Target, tail fiber protein: MASILAPGNTAATSTDVVLAAGETATLGVYSAADGQLAGTMRFLVLMATPGADNVVADLTNHNRAVTVAGPGTFRVKRLASDGTAFGVFSEV

Starting antibody Fv, each chain numbered sequentially: VH: EVQLVQSGAEVKKPGSSVKVSCKASGYTFTNYKMHWVRQAPGQGLEWIGEIIPNSGKTKYNQKFKDRATLTVDKSTSTAYMELSSLRSEDTAVYYCARFGLRSGIYGRDVWGQGTLVTVSS VL: DIQMTQSPSSVSASVGDRVTITCKASQSIFFFYAWYQQKPGKSPKLLIYKANNLHSGVPSRFSDSGSGTDFTLTISSLQPEDFATYFCQQLFNKPITFGGGTKVEIK

Predicted complex (target, then binder):
Amino acid sequence: MASILAPGNTAATSTDVVLAAGETATLGVYSAADGQLAGTMRFLVLMATPGADNVVADLTNHNRAVTVAGPGTFRVKRLASDGTAFGVFSEV
Amino acid sequence: EVQLVQSGAEVKKPGSSVKVSCKASGYTFTNYKMHWVRQAPGQGLEWIGEIIPNSGKTKYNQKFKDRATLTVDKSTSTAYMELSSLRSEDTAVYYCARFGLRSGIYGRDVWGQGTLVTVSS
Amino acid sequence: DIQMTQSPSSVSASVGDRVTITCKASQSIFFFYAWYQQKPGKSPKLLIYKANNLHSGVPSRFSDSGSGTDFTLTISSLQPEDFATYFCQQLFNKPITFGGGTKVEIK
């Protein structure tokens, strides 16, 4: 596992996950403390395209990890929340 | 049912190589990383490396990087671990283990039965 | 490399006792750890992963606690089938590393 976004509750975007054809990555949330994602905390899984990022999935309390397939560049945007700090991990 | 079945025990001389097989069944082989771990008699567990079956991409424990080779055959759902330049210290039980993350399991959720490799003169 | 220091190396206890096994990581691994049980001559079996996620078929007498660097596996009421060696594992950084193991012996 590698952290691509440190735990926090402010709006932030992860570092990039660059995948070649035939590669996959699991992207998921983690925290330093026990807890559930607040209902308002959302993580948008984005795939980069020229001039835009496109939402391809989200991470929520009920869907805490997703697998993405290359080729492509992926990043995760955390929306601000008042709840427990959560970060994002990747596993290639 | 999900299973990993490994090849049988081997007795090897120092300086030779061994190739252990691990046949997977009961799941989509390309969806889960395969790890290799060894355990010397009476000792703890030591990670050798991992392979992504779909791409063949590997990572190795630096201790083994020059001697270990992990491969897969997707058509037979079989993983292989080859260890070269064998020494007596390589005498151990070698395990393949699936990483369960695709099923939401943050651990090695399925293990092979183990393959004893004995290196003696 | 992250070192996992496990204690005690062995414990001798009676059926019904509470058994506690401690694991310490050389740096924070957050909740990226797992516990395994290994009986003599058998492969390891996953017990707990990612803080209190009992793997399928694992009895509720097994639990864990901790965060960051210090983690504890607890068997609340030891049963005869719990005679085994227990290992912690970190999966936060590579190389993946294991604790040295704790042998639980039934008196």

All structures and binding effects described here are computed predictions, and none has been measured.

## Mutant 1

The starting design cannot be placed reliably on the target, so its contacts are unknown. What does changing light-chain Leu91 to Ile do?

Prediction: The mutant is more likely to bind and becomes the running best. Ile91 forms a backbone-to-backbone hydrogen bond with target Met1, so its branched side chain may help indirectly, by shaping the loop.

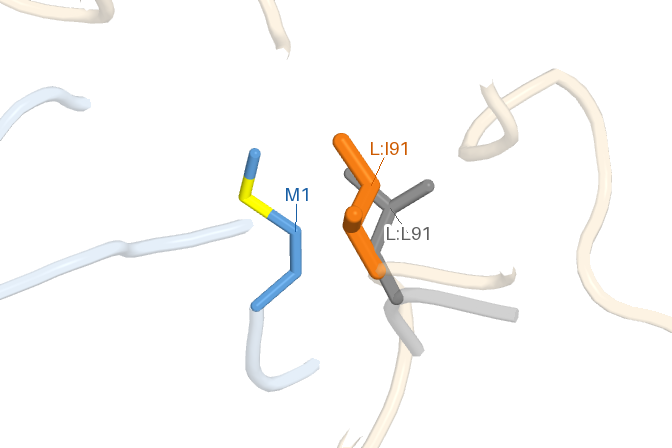
Light-chain Leu91 to Ile beside target Met1, with the old side chain gray, the new orange and the target blue. The close-ups each come from a single predicted structure, whose polar contacts are dashed; the discussion ignores those that don't recur across predictions.

## Mutant 2

Light-chain Phe92 shares a backbone hydrogen bond with target Met1. What follows from Phe92 to Trp?

Prediction: Modelled binding strengthens, and the substitution is kept. Trp92 retains the bond and lies against target Met1, Ser3, Tyr30 and Phe89. Its larger ring system probably covers this partly aromatic patch better.

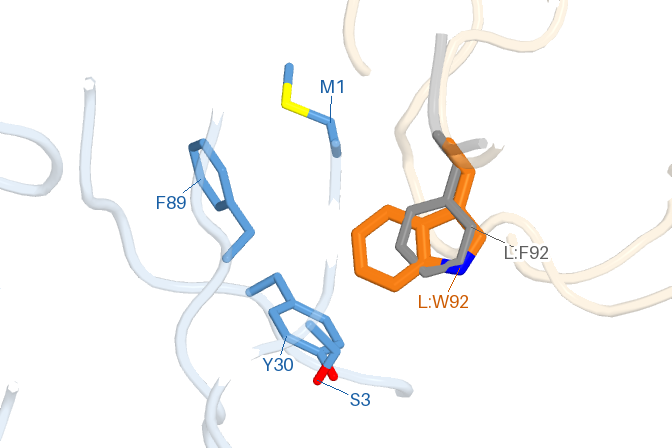
Light-chain Phe92 to Trp, with target Met1, Ser3, Tyr30 and Phe89.

## Mutant 3

Heavy-chain Lys33 and light-chain Lys94 form salt bridges with target Glu91. Lys33 also hydrogen-bonds to the target's Val92 backbone, while light-chain Ile91 grazes target Met1. What if Lys33 to Trp, Ile91 to Met and Lys94 to Ser are combined?

Prediction: Binding becomes far less likely, and the running best stands. No reliable pose emerges. Removing the positive charges beside Glu91 is a plausible cause, though no substitution is tested alone.

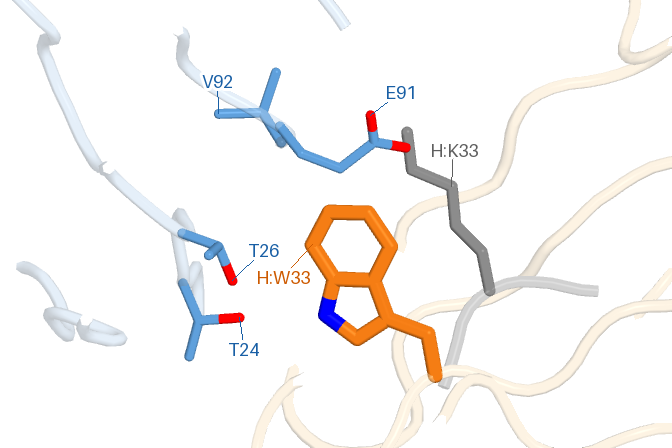
Heavy-chain Lys33 to Trp, near target Glu91 and Val92.

## Mutant 4

Heavy-chain Asn54 hydrogen-bonds to the target's Gly22 backbone, heavy-chain Leu101 touches target Met1, Thr26 and Glu91, and light-chain Ile96 has no lasting contact. How do Asn54 to Ile, Leu101 to Arg and Ile96 to Tyr fare together?

Prediction: They are expected to strengthen binding, and all are carried forward. Arg101 hydrogen-bonds to the target's Thr24 and Thr26 side chains and its Thr24 and Glu91 backbones. Ile54 rests against target Gly22 and Glu23, and Tyr96 bonds to the Met1 backbone. Arginine's hydrogen-bond donors seem suited to these polar strands, but the gain belongs to the set.

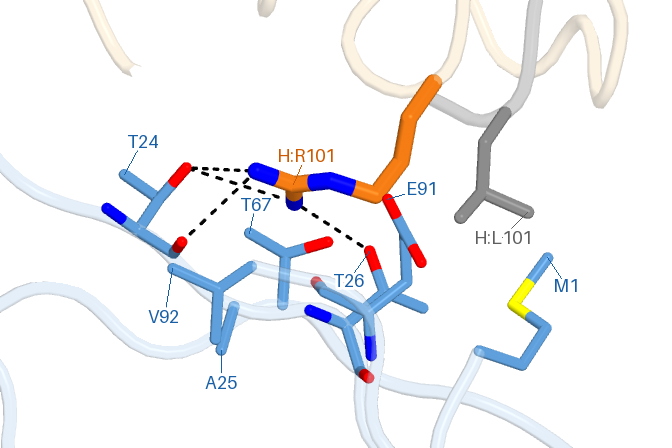
Heavy-chain Leu101 to Arg, near target Thr24, Thr26 and Glu91.

## Mutant 5

Light-chain Tyr96 hydrogen-bonds to the backbone of target Met1. What does Tyr96 to Asn do?

Prediction: Modelled binding is about the same, and Tyr96 stays. Asn96 makes no persistent contact, suggesting that the bond is dispensable and that the heavy-chain substitutions mattered more in mutant 4.

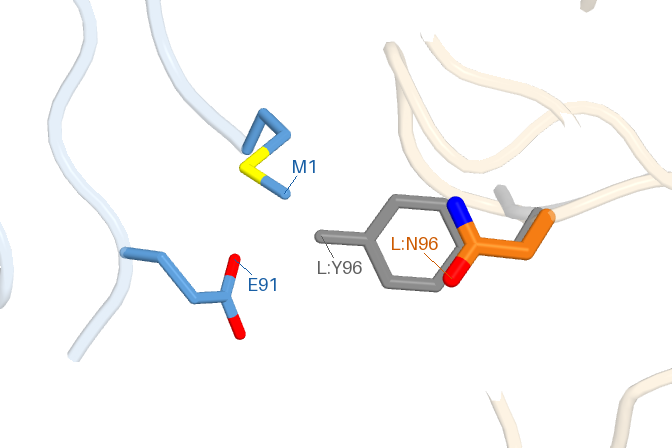
Light-chain Tyr96 to Asn, with target Met1 and Glu91.

## Mutant 6

Light-chain Trp92 covers target Met1, Ser3, Tyr30 and Phe89. How does Trp92 to Leu compare?

Prediction: It is expected to weaken binding greatly, so Trp92 remains. Of that patch, Leu92 reaches only Ser3. Hydrophobic character alone appears insufficient without a broad ring.

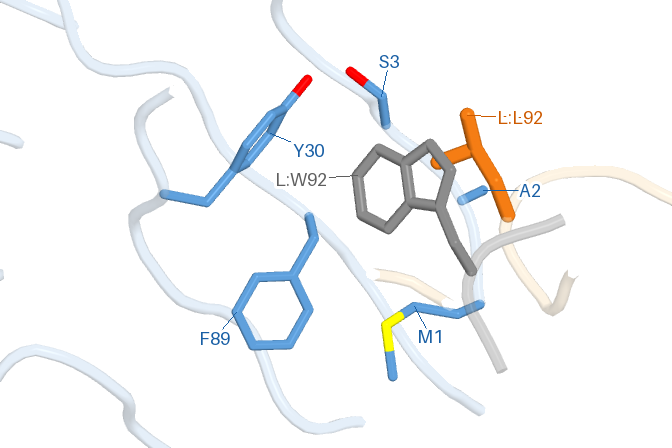
Light-chain Trp92 to Leu, near target Met1, Ser3, Tyr30 and Phe89.

## Mutant 7

Heavy-chain Arg101 hydrogen-bonds to target Thr24, Thr26 and Glu91, while light-chain Phe32 meets target Met1, Tyr30 and Phe89. What comes of Arg101 to Ser with Phe32 to Ile?

Prediction: By the model, this mutant is far less likely to bind, and neither substitution is kept. Its placement is uncertain, but the smaller side chains may give up both polar reach and aromatic packing.

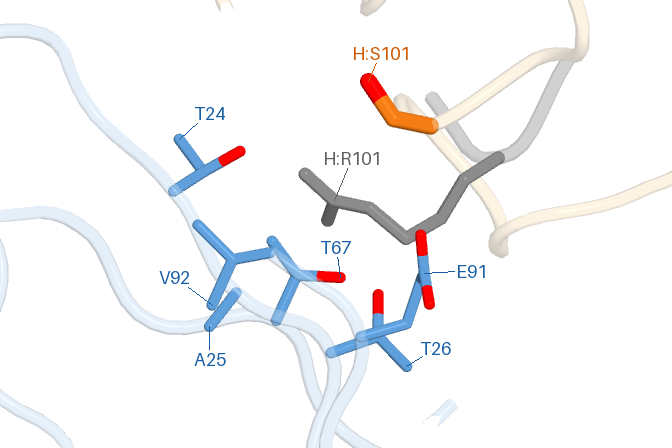
Heavy-chain Arg101 to Ser, overlaid on the running best's pose near target Thr24, Thr26 and Glu91.

## Mutant 8

Heavy-chain Lys57 lies against target Glu23 in a salt bridge, whereas heavy-chain Arg108 has no stable target partner. What happens with Lys57 to Arg and Arg108 to Phe?

Prediction: Computed binding strengthens, making this the running best. Arg57 keeps the salt bridge, and Phe108 also lacks a stable target partner. The contacts do not explain the gain.

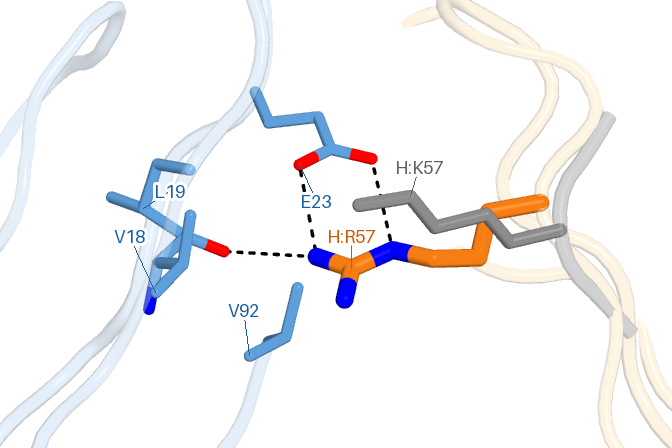
Heavy-chain Lys57 to Arg, near target Glu23.

## Mutant 9

Heavy-chain Tyr106 touches target Met1. What is the effect of Tyr106 to Trp?

Prediction: The likelihood of binding hardly changes, and Tyr106 is retained. Trp106 additionally reaches target Thr26, Phe89 and Glu91. Losses elsewhere, including heavy-chain Arg102's hydrogen bond to target Thr24, may offset this.

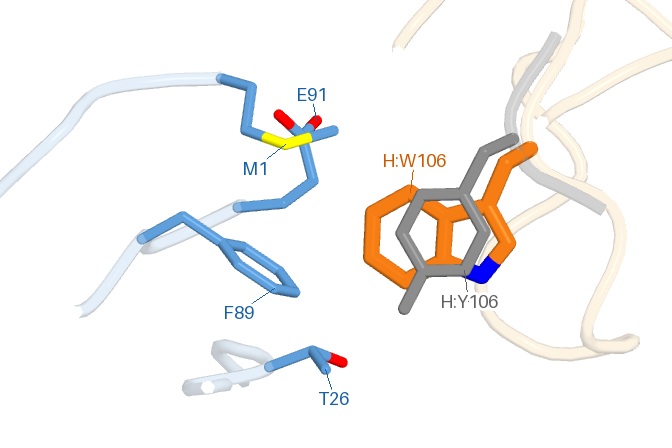
Heavy-chain Tyr106 to Trp, with target Met1, Thr26, Phe89 and Glu91.

## Mutant 10

Heavy-chain Ile52 sits against target Val92, and light-chain Phe32 against target Met1, Tyr30 and Phe89. What do Ile52 to Val and Phe32 to His do together?

Prediction: The pair weakens modelled binding and is dropped. Val52 only brushes target Glu23 and Val92, while His32 loses Tyr30. Reduced nonpolar packing at either position could be responsible.

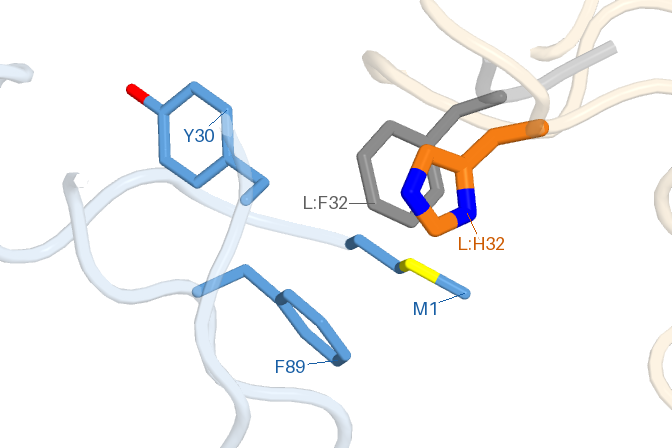
Light-chain Phe32 to His, with target Met1, Tyr30 and Phe89.

## Mutant 11

Heavy-chain Phe99 contacts target Met1 and Glu91. How does Phe99 to Tyr fare?

Prediction: The mutant is less likely to bind, so Phe99 stays. Tyr99 keeps Glu91 but loses Met1, perhaps because accommodating the hydroxyl shifts the ring.

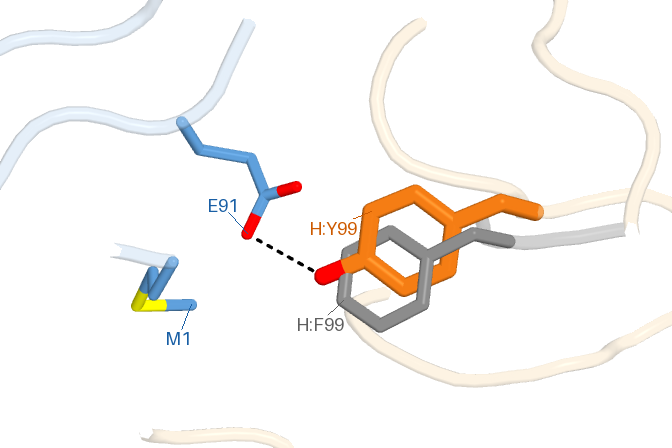
Heavy-chain Phe99 to Tyr, with target Met1 and Glu91.

## Mutant 12

Heavy-chain Arg101 hydrogen-bonds to target Thr24, Thr26 and Glu91, and heavy-chain Arg102 to Thr24. Light-chain Phe32 touches target Met1, Tyr30 and Phe89. What about combining Arg101 to Tyr, Arg102 to Ala and Phe32 to Ile?

Prediction: Much weaker binding is expected, leaving the running best unchanged. Tyr101 touches Met1, Thr26 and Glu91 without hydrogen bonds, Ala102 has no lasting contact, and Ile32 keeps only Met1. Polar and aromatic losses may both contribute.

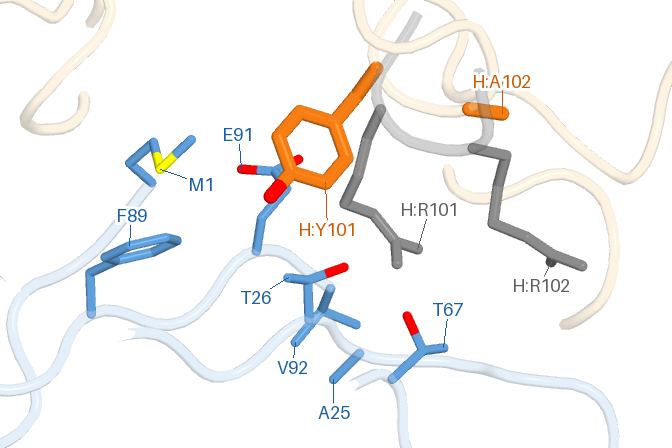
Heavy-chain Arg101 to Tyr and Arg102 to Ala, near target Met1, Thr26 and Glu91.

## Mutant 13

Heavy-chain Ile54 meets target Gly22 and Glu23. Light-chain Phe30 lies along target Tyr30, Ser31 and Ala32, and light-chain Phe31 along target Ala33 and Asp34. What follows from Ile54 to Leu, Phe30 to Ala and Phe31 to Trp?

Prediction: Modelled binding weakens sharply, and none is adopted. Leu54 keeps the same partners, but Ala30 merely skims Tyr30 and Ser31, and Trp31 loses Ala33. Poorer coverage of this target loop is the likelier cause, though the effects are not separated.

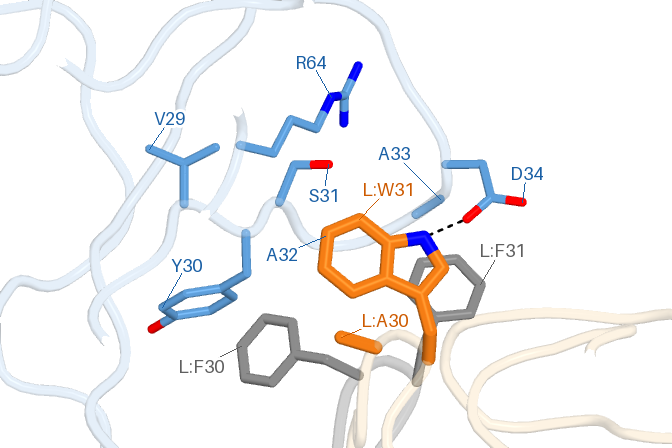
Light-chain Phe30 to Ala and Phe31 to Trp, along target Tyr30 through Asp34.

## Mutant 14

Heavy-chain Arg57 pairs with target Glu23, and light-chain Trp92 spans target Met1, Ser3, Tyr30 and Phe89. How do Arg57 to Lys and Trp92 to Val compare?

Prediction: This mutant is far less likely to bind and is set aside. Lys57 preserves the salt bridge, while Val92 only grazes target Met1 and Ala2. Given mutant 6, losing the tryptophan probably dominates.

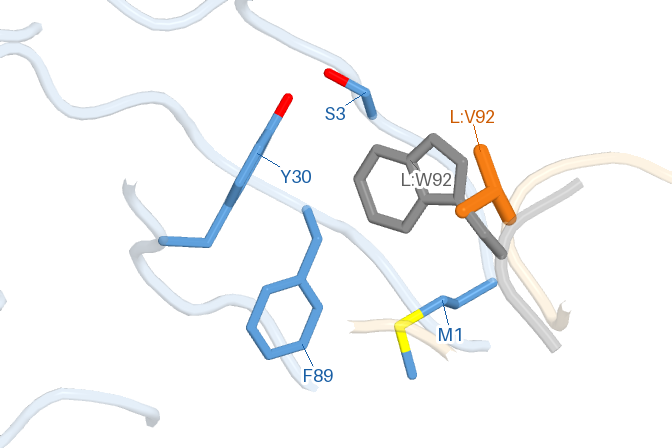
Light-chain Trp92 to Val, with target Met1, Ser3, Tyr30 and Phe89.

## Mutant 15

Heavy-chain Arg101 hydrogen-bonds to target Thr24, Thr26 and Glu91. What does Arg101 to Tyr do alone?

Prediction: It greatly weakens computed binding, and Arg101 stays. Tyr101 rests against target Met1, Thr26 and Glu91 but forms no hydrogen bonds with them. Bulk apparently cannot replace arginine's polar network.

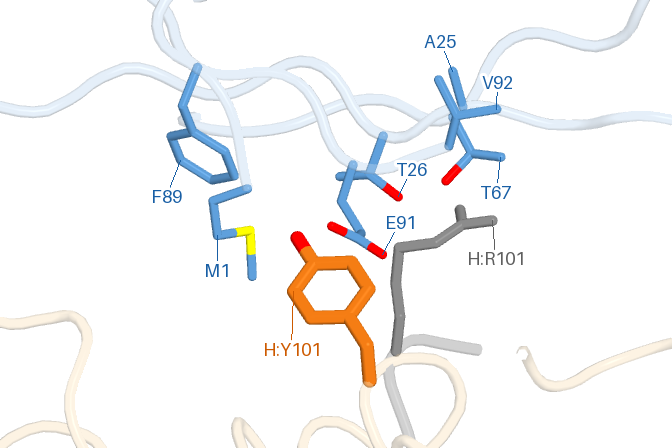
Heavy-chain Arg101 to Tyr, near target Met1, Thr26 and Glu91.

## Mutant 16

Heavy-chain Arg101 bonds to target Thr24, Thr26 and Glu91, while light-chain Trp92 covers target Met1, Ser3, Tyr30 and Phe89. What results from Arg101 to Ser with Trp92 to Ile?

Prediction: Binding is far less likely, and neither is kept. Ser101 contacts only Glu91 and Ile92 only Ser3, each making a hydrogen bond, the latter through its backbone. Both side chains seem too short to span their sites.

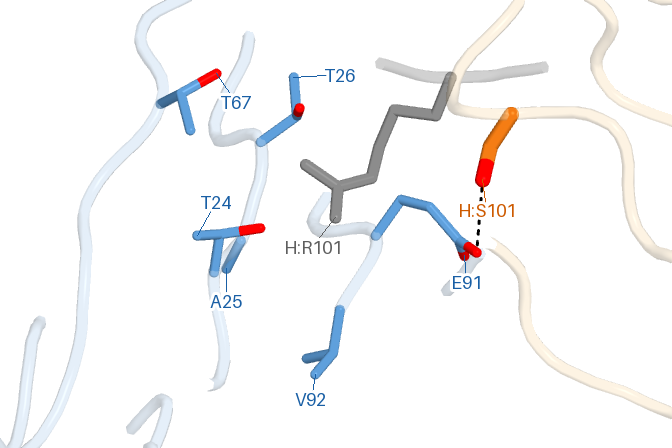
Heavy-chain Arg101 to Ser, near target Thr24, Thr26 and Glu91.

## What the predictions favor

The best design overall is mutant 8, predicted to be far more likely to bind than the start: VH: EVQLVQSGAEVKKPGSSVKVSCKASGYTFTNYKMHWVRQAPGQGLEWIGEIIPISGRTKYNQKFKDRATLTVDKSTSTAYMELSSLRSEDTAVYYCARFGRRSGIYGFDVWGQGTLVTVSS VL: DIQMTQSPSSVSASVGDRVTITCKASQSIFFFYAWYQQKPGKSPKLLIYKANNLHSGVPSRFSDSGSGTDFTLTISSLQPEDFATYFCQQIWNKPYTFGGGTKVEIK

It carries the substitutions that give light-chain Ile91, Trp92 and Tyr96 and heavy-chain Ile54, Arg57, Arg101 and Phe108.

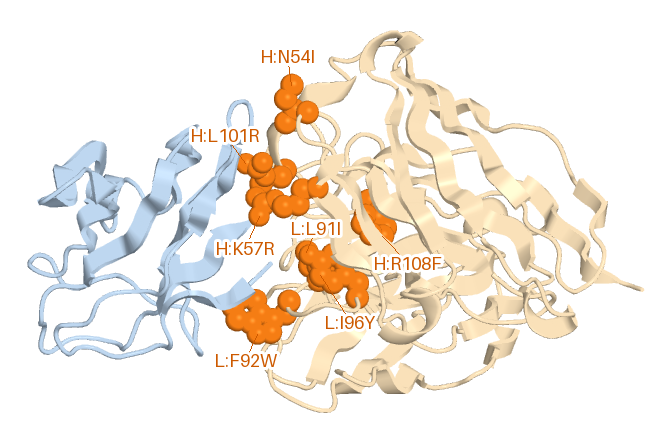
The final complex, with the target pale blue, the binder pale orange and side chains that differ from the start as orange spheres.

The predictions most clearly favor a broad aromatic, light-chain Trp92, over target Met1, Ser3, Tyr30 and Phe89, and a long hydrogen-bond donor, heavy-chain Arg101, across target Thr24, Thr26 and Glu91. They also prefer heavy-chain Phe99 to tyrosine beside target Met1.

With less certainty, since the evidence comes from combined substitutions, they favor light-chain Phe30, Phe31 and Phe32 along target Tyr30 through Asp34, heavy-chain Ile52 against target Val92, and a positive charge such as heavy-chain Lys33 facing target Glu91. Either lysine or arginine at heavy-chain position 57 pairs with target Glu23. Light-chain position 96 tolerates asparagine, and heavy-chain position 106 tolerates tryptophan.

The changes to avoid, by the model, are smaller aliphatic residues at light-chain position 92, trading heavy-chain Arg101's hydrogen bonds for bulk, and probably stripping away the light-chain rings or the charges near target Glu91.